# A helical minibinder on a VRR-NUC domain

The surface covered by this binder belonged to a VRR-NUC domain from Eubacteriales. It comprised a largely nonpolar stretch of β-strands, one face of a neighbouring helix, and a long glycine-rich loop bearing aromatic side chains. The binder was a 94-residue miniprotein with three helices. Nothing was measured: all structures and outcomes came from computational prediction.

Target sequence: MAKTPEGKFQEQVIKYLKSLNNCWYVKIWGGGFMKSGIPDILCCIGGKFIAVELKAEGGKPSALQEYNIEKINKCGGLGYILYPNQFEQFKKEIESYDS

Starting binder sequence: GEEIAEEFLEFLKQMVKNAKKQASTSKNPEPMKAITEAFEEFAKTAEKAFKEIVEPSKSSGESPEEVLEKLPEAAEEILMDEMLKLAKKINKNS

Computed backbone of the complex, before any changes:
Amino acid sequence: MAKTPEGKFQEQVIKYLKSLNNCWYVKIWGGGFMKSGIPDILCCIGGKFIAVELKAEGGKPSALQEYNIEKINKCGGLGYILYPNQFEQFKKEIESYDS
Amino acid sequence: GEEIAEEFLEFLKQMVKNAKKQASTSKNPEPMKAITEAFEEFAKTAEKAFKEIVEPSKSSGESPEEVLEKLPEAAEEILMDEMLKLAKKINKNS
């Protein structure tokens, strides 16, 4: 069950991405054996590859998560480590690519 | 052991299925078709690499149990590598 604070935030972000007209997204399987390191959500909008690692308030990214996000940025994508208080700014940035 | 491999392969199948579903409902299908094809290739490459890790275990000198303990880490490495390839493809073709 995705009832943790992070899981609730993930549901909120996915609901937002679904509302966009030109956003492709996929939720990365985070249960079972595949944890740490891989961003939680991948999306593509306006020709940009975007990867998002979600954190609940007070959560900290692992060194591997940070490293992988950095590698995505270096490849010309947009990597995010996203906390709930950054969600409104994230929406503004994503919408700039949707237009 | 086999259950972990089945979970990973099922995840790959669902990821491609979701990509195709989103592409089929898009108002701008041509860019989404290109992305879907990239994800299909990603899933095929990951599946093949994952099966090669599992199937030749006896020839490597490791027991099947030792190989299976490494599968979650190997799966993460495969997915991360393919995600980086996908990022480069999308940004080049945008």
């Amino acid at each position: 069950m995705a009832k943790t604070p992070e899981g609730k935030f993930q549901e909120q972000v996915i609901k937002y991405l679904k509302s966009l007209n030109n956003c492709w997204y996929v939720k990365i399987w985070g249960g079972g054996f595949m944890k740490s390191g891989i961003p939680d959500i991948l999306c593509c909008i306006g020709g940009k590859f975007i990867a998002v690692e979600l954190k609940a308030e007070g959560g900290k990214p692992s060194a591997l998560q940070e490293y992988n996000i950095e590698k995505i940025n270096k490849c010309g994508g947009l990597g995010y480590i996203l906390y709930p208080n950054q969600f409104e700014q994230f929406k503004k940035e994503i919408e700039s690519y949707d237009s | 052991g086999e259950e972990i491999a089945e979970e990973f392969l099922e995840f790959l199948k669902q990821m491609v299925k979701n990509a195709k579903k989103q592409a089929s409902t898009s108002k701008n299908p041509e860019p989404m078709k290109a992305i879907t094809e990239a994800f299909e290739e990603f899933a095929k490459t990951a599946e093949k690499a994952f099966k090669e890790i599992v199937e030749p275990s006896k020839s490597s000198g490791e027991s099947p149990e030792e190989v299976l303990e490494k599968l979650p880490e190997a799966a993460e490495e495969i997915l991360m590598d393919e995600m980086l390839k996908l990022a480069k493809k999308i940004n080049k073709n945008s």

Each candidate was made by swapping one or more binder residues in the running best, initially the starting design, and was then compared with it.

1. The first candidate changed methionine 15 to phenylalanine, phenylalanine 39 to tyrosine and asparagine 91 to lysine. Met15 had grazed target Val26 and Ile28, Phe39 had rested on target Trp24 and Leu42, and Asn91 had met target Gly76 while hydrogen-bonding to the backbone of Cys75. With these swaps, the predicted association seemed to deteriorate. The candidate could not be placed reliably on the target, and no single swap could be blamed.

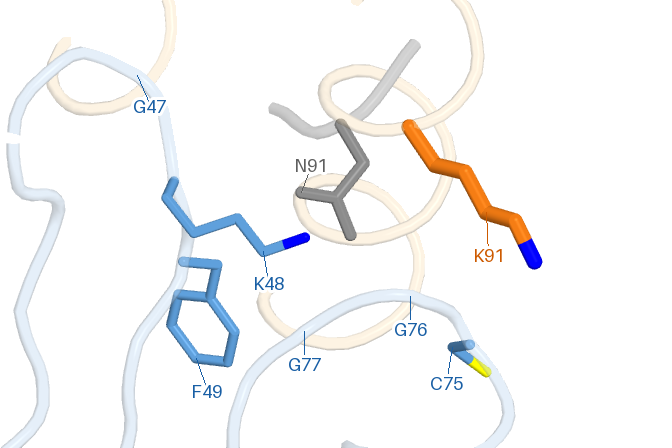
Asparagine 91 to lysine near target Cys75 and Gly76, with the old side chain gray, the new one orange and target residues blue. Dashes in these pictures mark polar contacts in a single prediction; the text counts only contacts that most of the models share.

2. Phenylalanine 39 to histidine was combined with glutamate 76 to aspartate and alanine 87 to lysine. The old residues had touched, respectively, target Trp24 and Leu42, Ile38, and Phe49. The set was a large predicted loss for binding, and no dependable model of the complex emerged. Bringing polar histidine and charged lysine against the nonpolar strands may have been costly, although neither was tested alone.

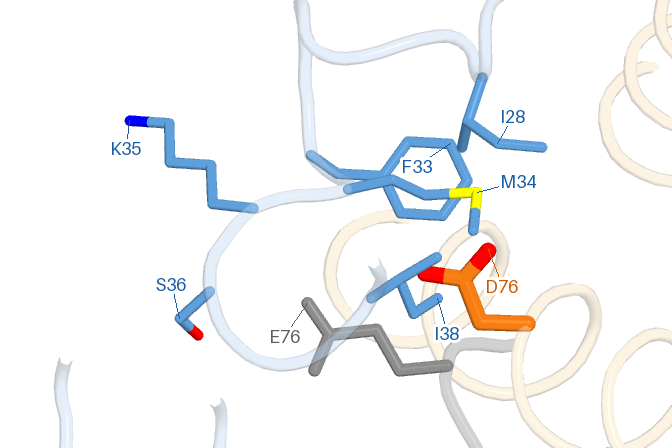
Glutamate 76 to aspartate, overlaid on the earlier design's pose, near target Ser36 and Ile38.

3. Leucine 84 to asparagine replaced a side chain that had lain against Lys71, Ile72 and Cys75 on the target's helix. This variant's affinity was estimated to be lower than that of the running best, and its position on the target was uncertain. A short, polar amide was presumably a poor substitute for leucine on this mostly nonpolar patch.

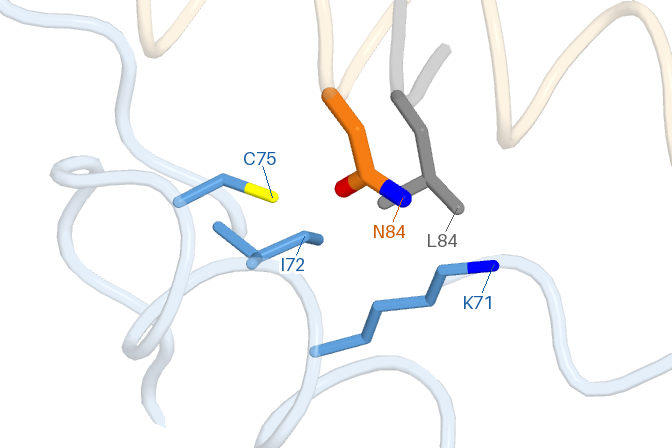
Leucine 84 to asparagine beside target Lys71, Ile72 and Cys75.

4. The next swaps were phenylalanine 8 to alanine, glutamate 76 to glutamine and leucine 84 to alanine. Phe8 had contacted target Phe33, Glu76 target Ile38, and Leu84 the target's helix. The affinity prediction showed a decline from the running best, with no trustworthy binding geometry. The alanines removed much nonpolar surface, a plausible cause that could not be separated from the lost charge at position 76.

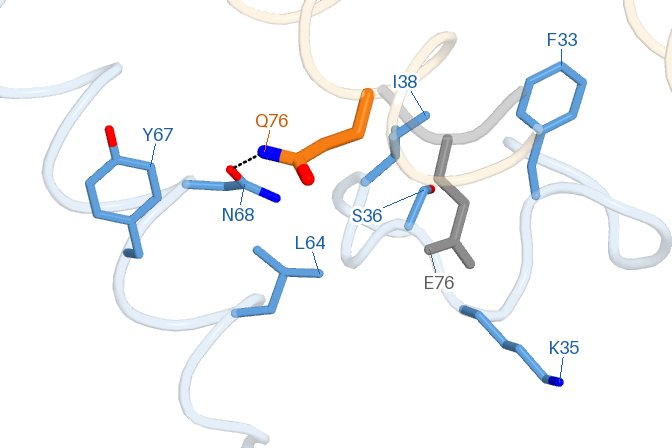
Glutamate 76 to glutamine near target Ser36, Ile38 and Asn68.

5. Glutamine 22 to glycine removed a first-helix side chain that had leaned on target Trp24 and Tyr25 and hydrogen-bonded to the Tyr25 backbone. With this swap, the modelled association seemed to improve, and the candidate became the running best. Gly22 only brushed Trp24, but binder Asn18 now bonded to the Tyr25 backbone, and binder Met32 reached target Cys44. Removing the side chain may have let the helix settle against the strand, with a neighbour taking over the hydrogen bond.

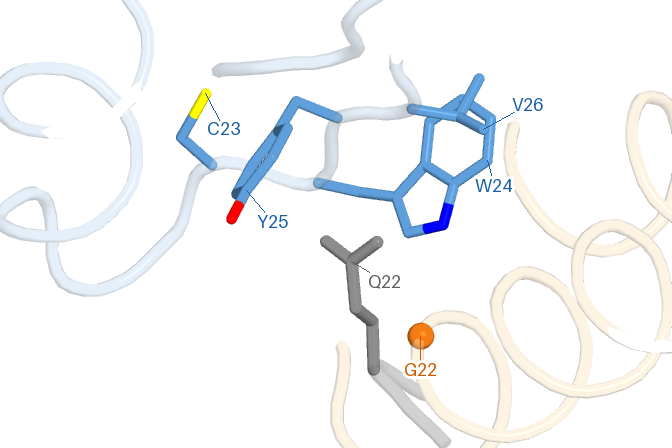
Glutamine 22 to glycine beside target Trp24 and Tyr25.

6. Serine 26 to leucine altered a loop residue that had made no lasting contact with the target. The swap was computed to be a large loss for binding, and the binder's placement became unreliable. The contacts offered no explanation, so the result spoke only for leucine in this particular version of the binder.

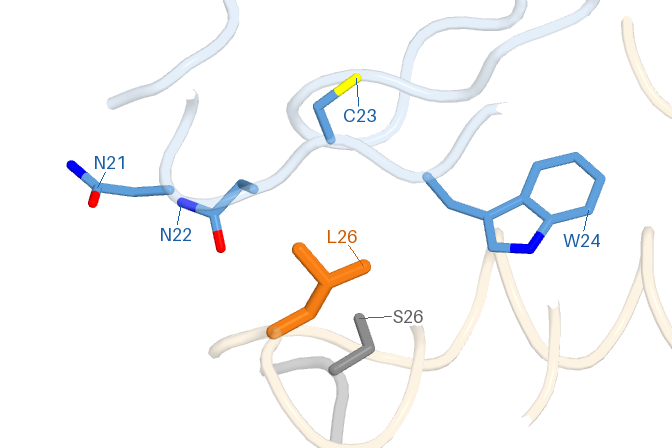
Serine 26 to leucine near target Asn22 and Trp24.

7. Proline 72 to lysine changed a third-helix residue that had no regular partner on the target. The variant's affinity was estimated to be far higher than that of the running best, which it replaced. Lys72 lay against target Phe33 and hydrogen-bonded to the backbone of Gly32. Binder Phe11 moved from target Ile28 to Phe33, Met15 engaged Ile28, and the backbone of Ala19 bonded to Trp24, while binder Glu7 and Phe8 left Trp29. Proline lacks the backbone NH used in helical hydrogen bonding, so its removal may have mattered more than the arrival of a positive charge.

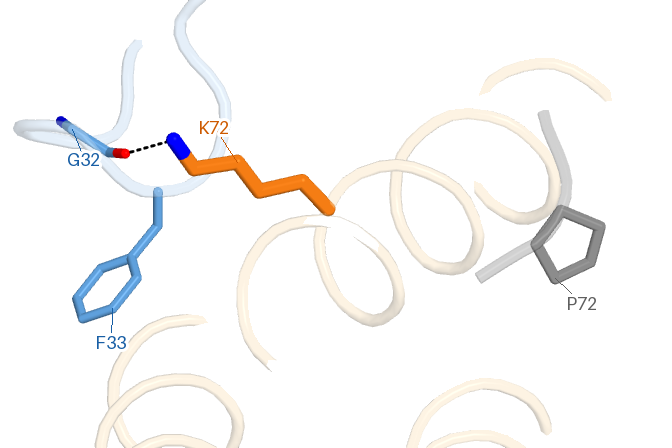
Proline 72 to lysine beside target Gly32 and Phe33, with the earlier binder overlaid on the candidate's pose.

8. This candidate carried threonine 25 to lysine, serine 26 to leucine and serine 94 to asparagine. Of the old residues, only Ser94 had steadily touched the target, at Gly47. The affinity prediction was an improvement over the running best, and all three swaps were kept. Leu26 nestled against target Asn22 and Trp24, whereas Lys25 and Asn94 formed no persistent contacts. Binder Phe8 and Leu12 gained target Trp29, while Met32 lost Trp24 and Cys44, and Lys72 lost its hydrogen bond. The leucine that had fared badly in candidate 6 was thus accommodated, perhaps because of the intervening swap at position 72 or its new companions.

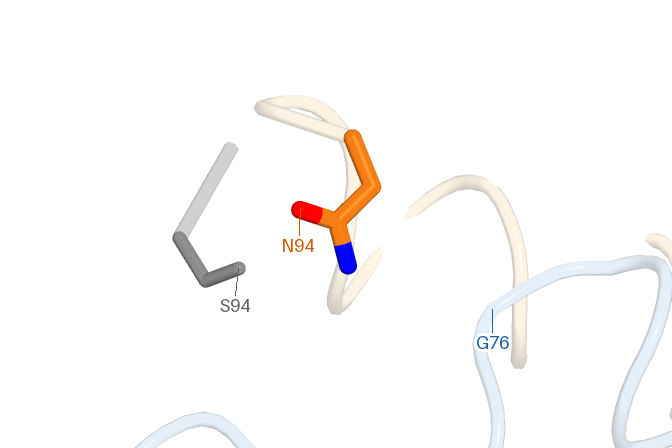
Serine 94 to asparagine near target Gly76, with the earlier binder overlaid on the candidate's pose.

9. Alanine 23 to leucine, glutamate 76 to tryptophan and leucine 84 to isoleucine were made together. Ala23 had skimmed target Trp24, Glu76 had met target Ser36 and Ile38, and Leu84 had covered target Lys71, Ile72 and Cys75. With these swaps, the predicted association seemed to deteriorate sharply. The new residues kept their partners, except that Ile84 missed Ile72. However, binder Phe8 and Leu12 lost target Trp29, and Met80 lost Ile38. The bulky tryptophan may have disturbed packing along the target's loop, though its effect was not isolated.

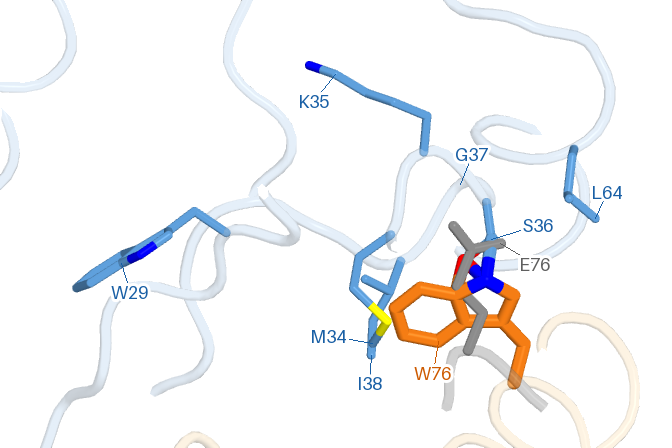
Glutamate 76 to tryptophan near target Trp29, Ser36 and Ile38.

10. Isoleucine 4 to leucine accompanied leucine 26 to methionine and phenylalanine 39 to glutamine. Ile4 had lacked a steady partner, while Leu26 and Phe39 had both touched target Trp24, and Leu26 also Asn22. The combination was a large computed loss for binding, with no convincing docked arrangement. Glutamine was the likeliest cause on chemical grounds, since it replaced an aromatic ring with a polar group while the other swaps were conservative.

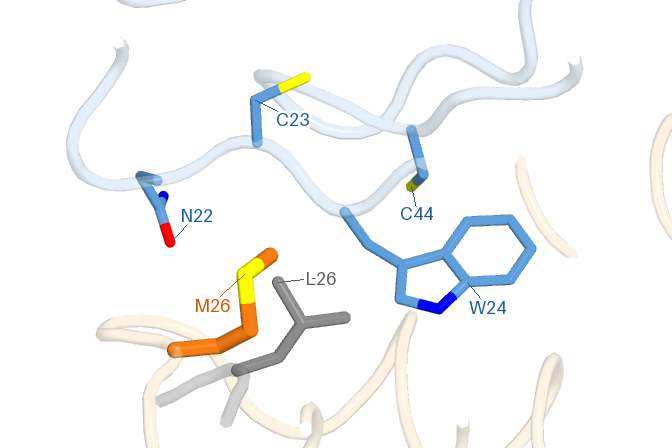
Leucine 26 to methionine near target Asn22, Trp24 and Cys44.

11. Leucine 86 to glutamine changed a third-helix residue that had rested on target Phe49. The variant's affinity was estimated to be far lower than that of the running best, and its binding mode was unresolved. The aromatic ring probably needed a nonpolar partner here, since burying an amide costs hydrogen bonds to water that phenylalanine cannot replace.

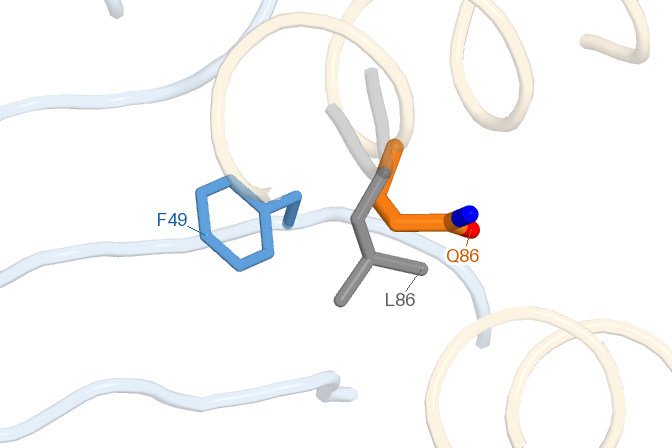
Leucine 86 to glutamine beside target Phe49.

12. Phenylalanine 11 to isoleucine was paired with methionine 83 to isoleucine. Phe11 had contacted target Trp29, Gly30 and Phe33, and Met83 target Leu42 and Phe49. The affinity prediction marked an improvement over the running best, and both swaps were carried forward. Ile11 kept the aromatic partners and traded Gly30 for Gly31, while Ile83 kept its partners and added target Ile72. Binder Met15, Ala75 and Glu76 all gained target Trp29, although a few contacts elsewhere lapsed. The compact, branched side chains may together have allowed a closer fit, with Trp29 held between the first and third helices.

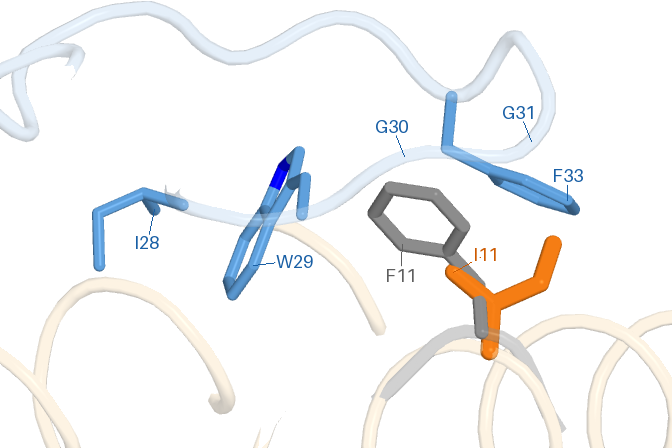
Phenylalanine 11 to isoleucine beside target Trp29, Gly31 and Phe33.

13. The swaps here were alanine 23 to methionine, leucine 79 to isoleucine and leucine 86 to glutamate. Ala23 had lightly touched target Trp24, Leu79 had lain on target Ile28 and Trp29, and Leu86 on target Phe49. With this set, the modelled association seemed to deteriorate greatly. Met23 still only grazed Trp24, Ile79 exchanged Ile28 for Ile38, and Glu86 had no stable contact. Binder Ile35 and Phe39 also lost Trp24, though Met32 regained it. Given candidate 11, the polar residue at position 86 was the leading suspect.

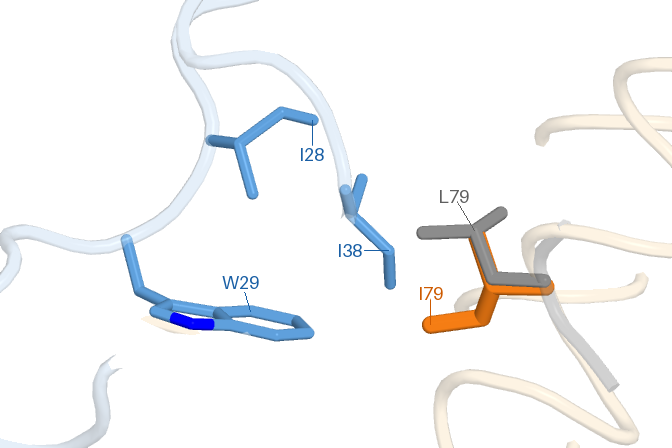
Leucine 79 to isoleucine near target Ile28, Trp29 and Ile38.

14. Leucine 84 to methionine revisited the contact with target Lys71, Ile72 and Cys75. The swap was predicted to be about binding-neutral, and the running best stayed unchanged. Met84 retained Lys71 and Cys75 but not Ile72, while binder Glu76 gained a hydrogen bond to the backbone of target Gly37. A long nonpolar side chain apparently sufficed where asparagine had not, and direct contact with Ile72 seemed dispensable at this position.

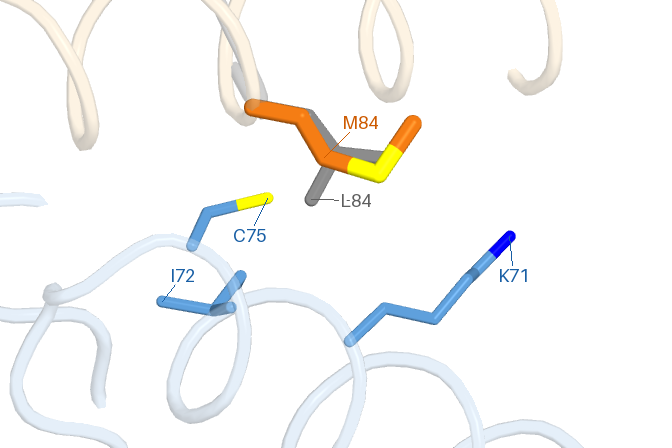
Leucine 84 to methionine beside target Lys71, Ile72 and Cys75.

15. Phenylalanine 39 to glutamate replaced the second-helix ring that by then sat on target Trp24 and Val26. This variant's affinity was estimated to be far below that of the running best. Glu39 scarcely reached Trp24. Binder Leu26 and Lys27 picked up target Asn22, but Leu12, Met15 and Ala75 all lost target Trp29. A carboxylate probably suited the nonpolar strand poorly, and the distant losses suggested that Phe39 also helped to seat the whole binder.

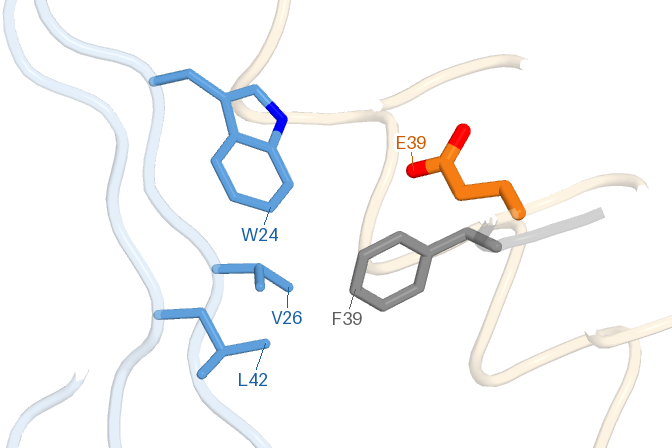
Phenylalanine 39 to glutamate near target Trp24, Val26 and Leu42.

16. Lysine 72 to glutamate reversed the charge of a residue that now made only glancing contact with target Met34. The affinity prediction showed no real departure from the running best, and the swap was not kept. Glu72 lay against Met34 and hydrogen-bonded to its backbone, while binder Glu76 gave up target Trp29 and Ser36 and bonded to the Gly37 backbone. Tolerance of either charge supported the inference that candidate 7 had benefited mainly from losing proline.

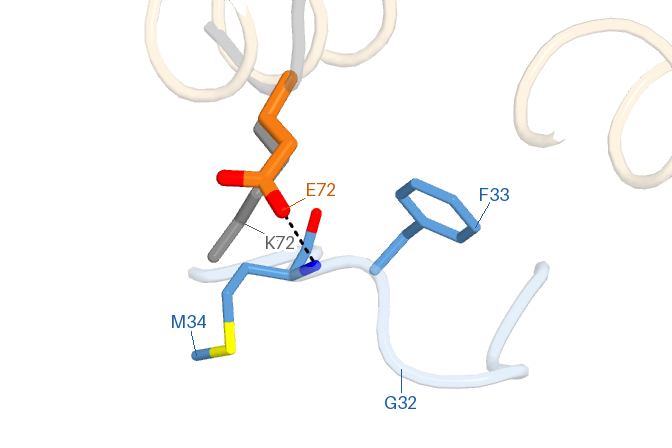
Lysine 72 to glutamate near target Phe33 and Met34.

17. Phenylalanine 8 to valine was combined with asparagine 91 to glutamine. Phe8 had touched target Trp29 and Phe33, and Asn91 had met target Gly76 and hydrogen-bonded to its backbone. With these swaps, the predicted association seemed to hold, and the running best was retained. Val8 kept only Phe33, and Gln91 touched Gly76 without the hydrogen bond. Binder Lys72 and Glu76 gained target Met34, while Leu68 lost Phe33. Neither the ring nor that hydrogen bond appeared essential, though the new contacts may have compensated.

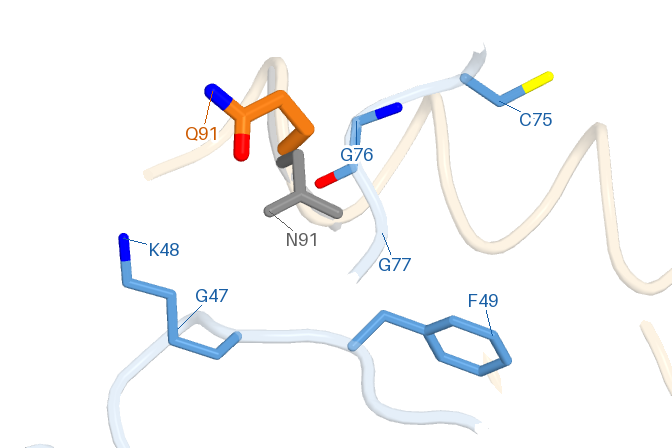
Asparagine 91 to glutamine near target Cys75 and Gly76.

The best design overall was candidate 12, which was predicted to bind far better than the start and had a confidently modelled interface. It carried Ile11, Gly22, Lys25, Leu26, Lys72, Ile83 and Asn94.

Final binder sequence: GEEIAEEFLEILKQMVKNAKKGASKLKNPEPMKAITEAFEEFAKTAEKAFKEIVEPSKSSGESPEEVLEKLKEAAEEILMDEILKLAKKINKNN

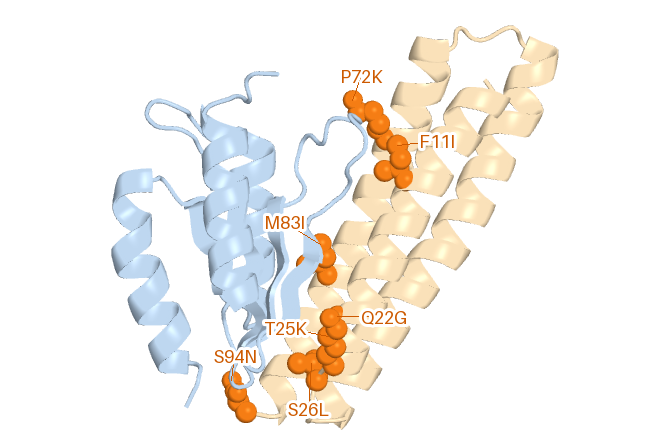
The whole final complex, with the target pale blue, the binder pale orange and side chains that differ from the start as orange spheres.

On the target's strands, the predictions favored nonpolar cover: binder Phe39, helped by Leu26 and Ile35, over Trp24, and binder Ile83, Leu86, Ala87 and Ile90 around Phe49. Against the target's helix they favored long nonpolar side chains, with methionine at binder position 80 and leucine or methionine at 84. In the target's loop, Trp29 was enclosed by binder Phe8, Ile11, Leu12, Met15, Ala75 and Leu79, while binder Glu76 hydrogen-bonded to target Ser36. Every candidate that replaced Glu76 fared worse, though always with other swaps present.

The predictions also favored glycine over glutamine at binder position 22, and a helix-compatible residue of either charge over proline at 72. Leucine at 26 depended on its context. The clearest things to avoid were polar or charged side chains at binder positions 39, 84 and 86, where even a single such swap lowered the predicted affinity.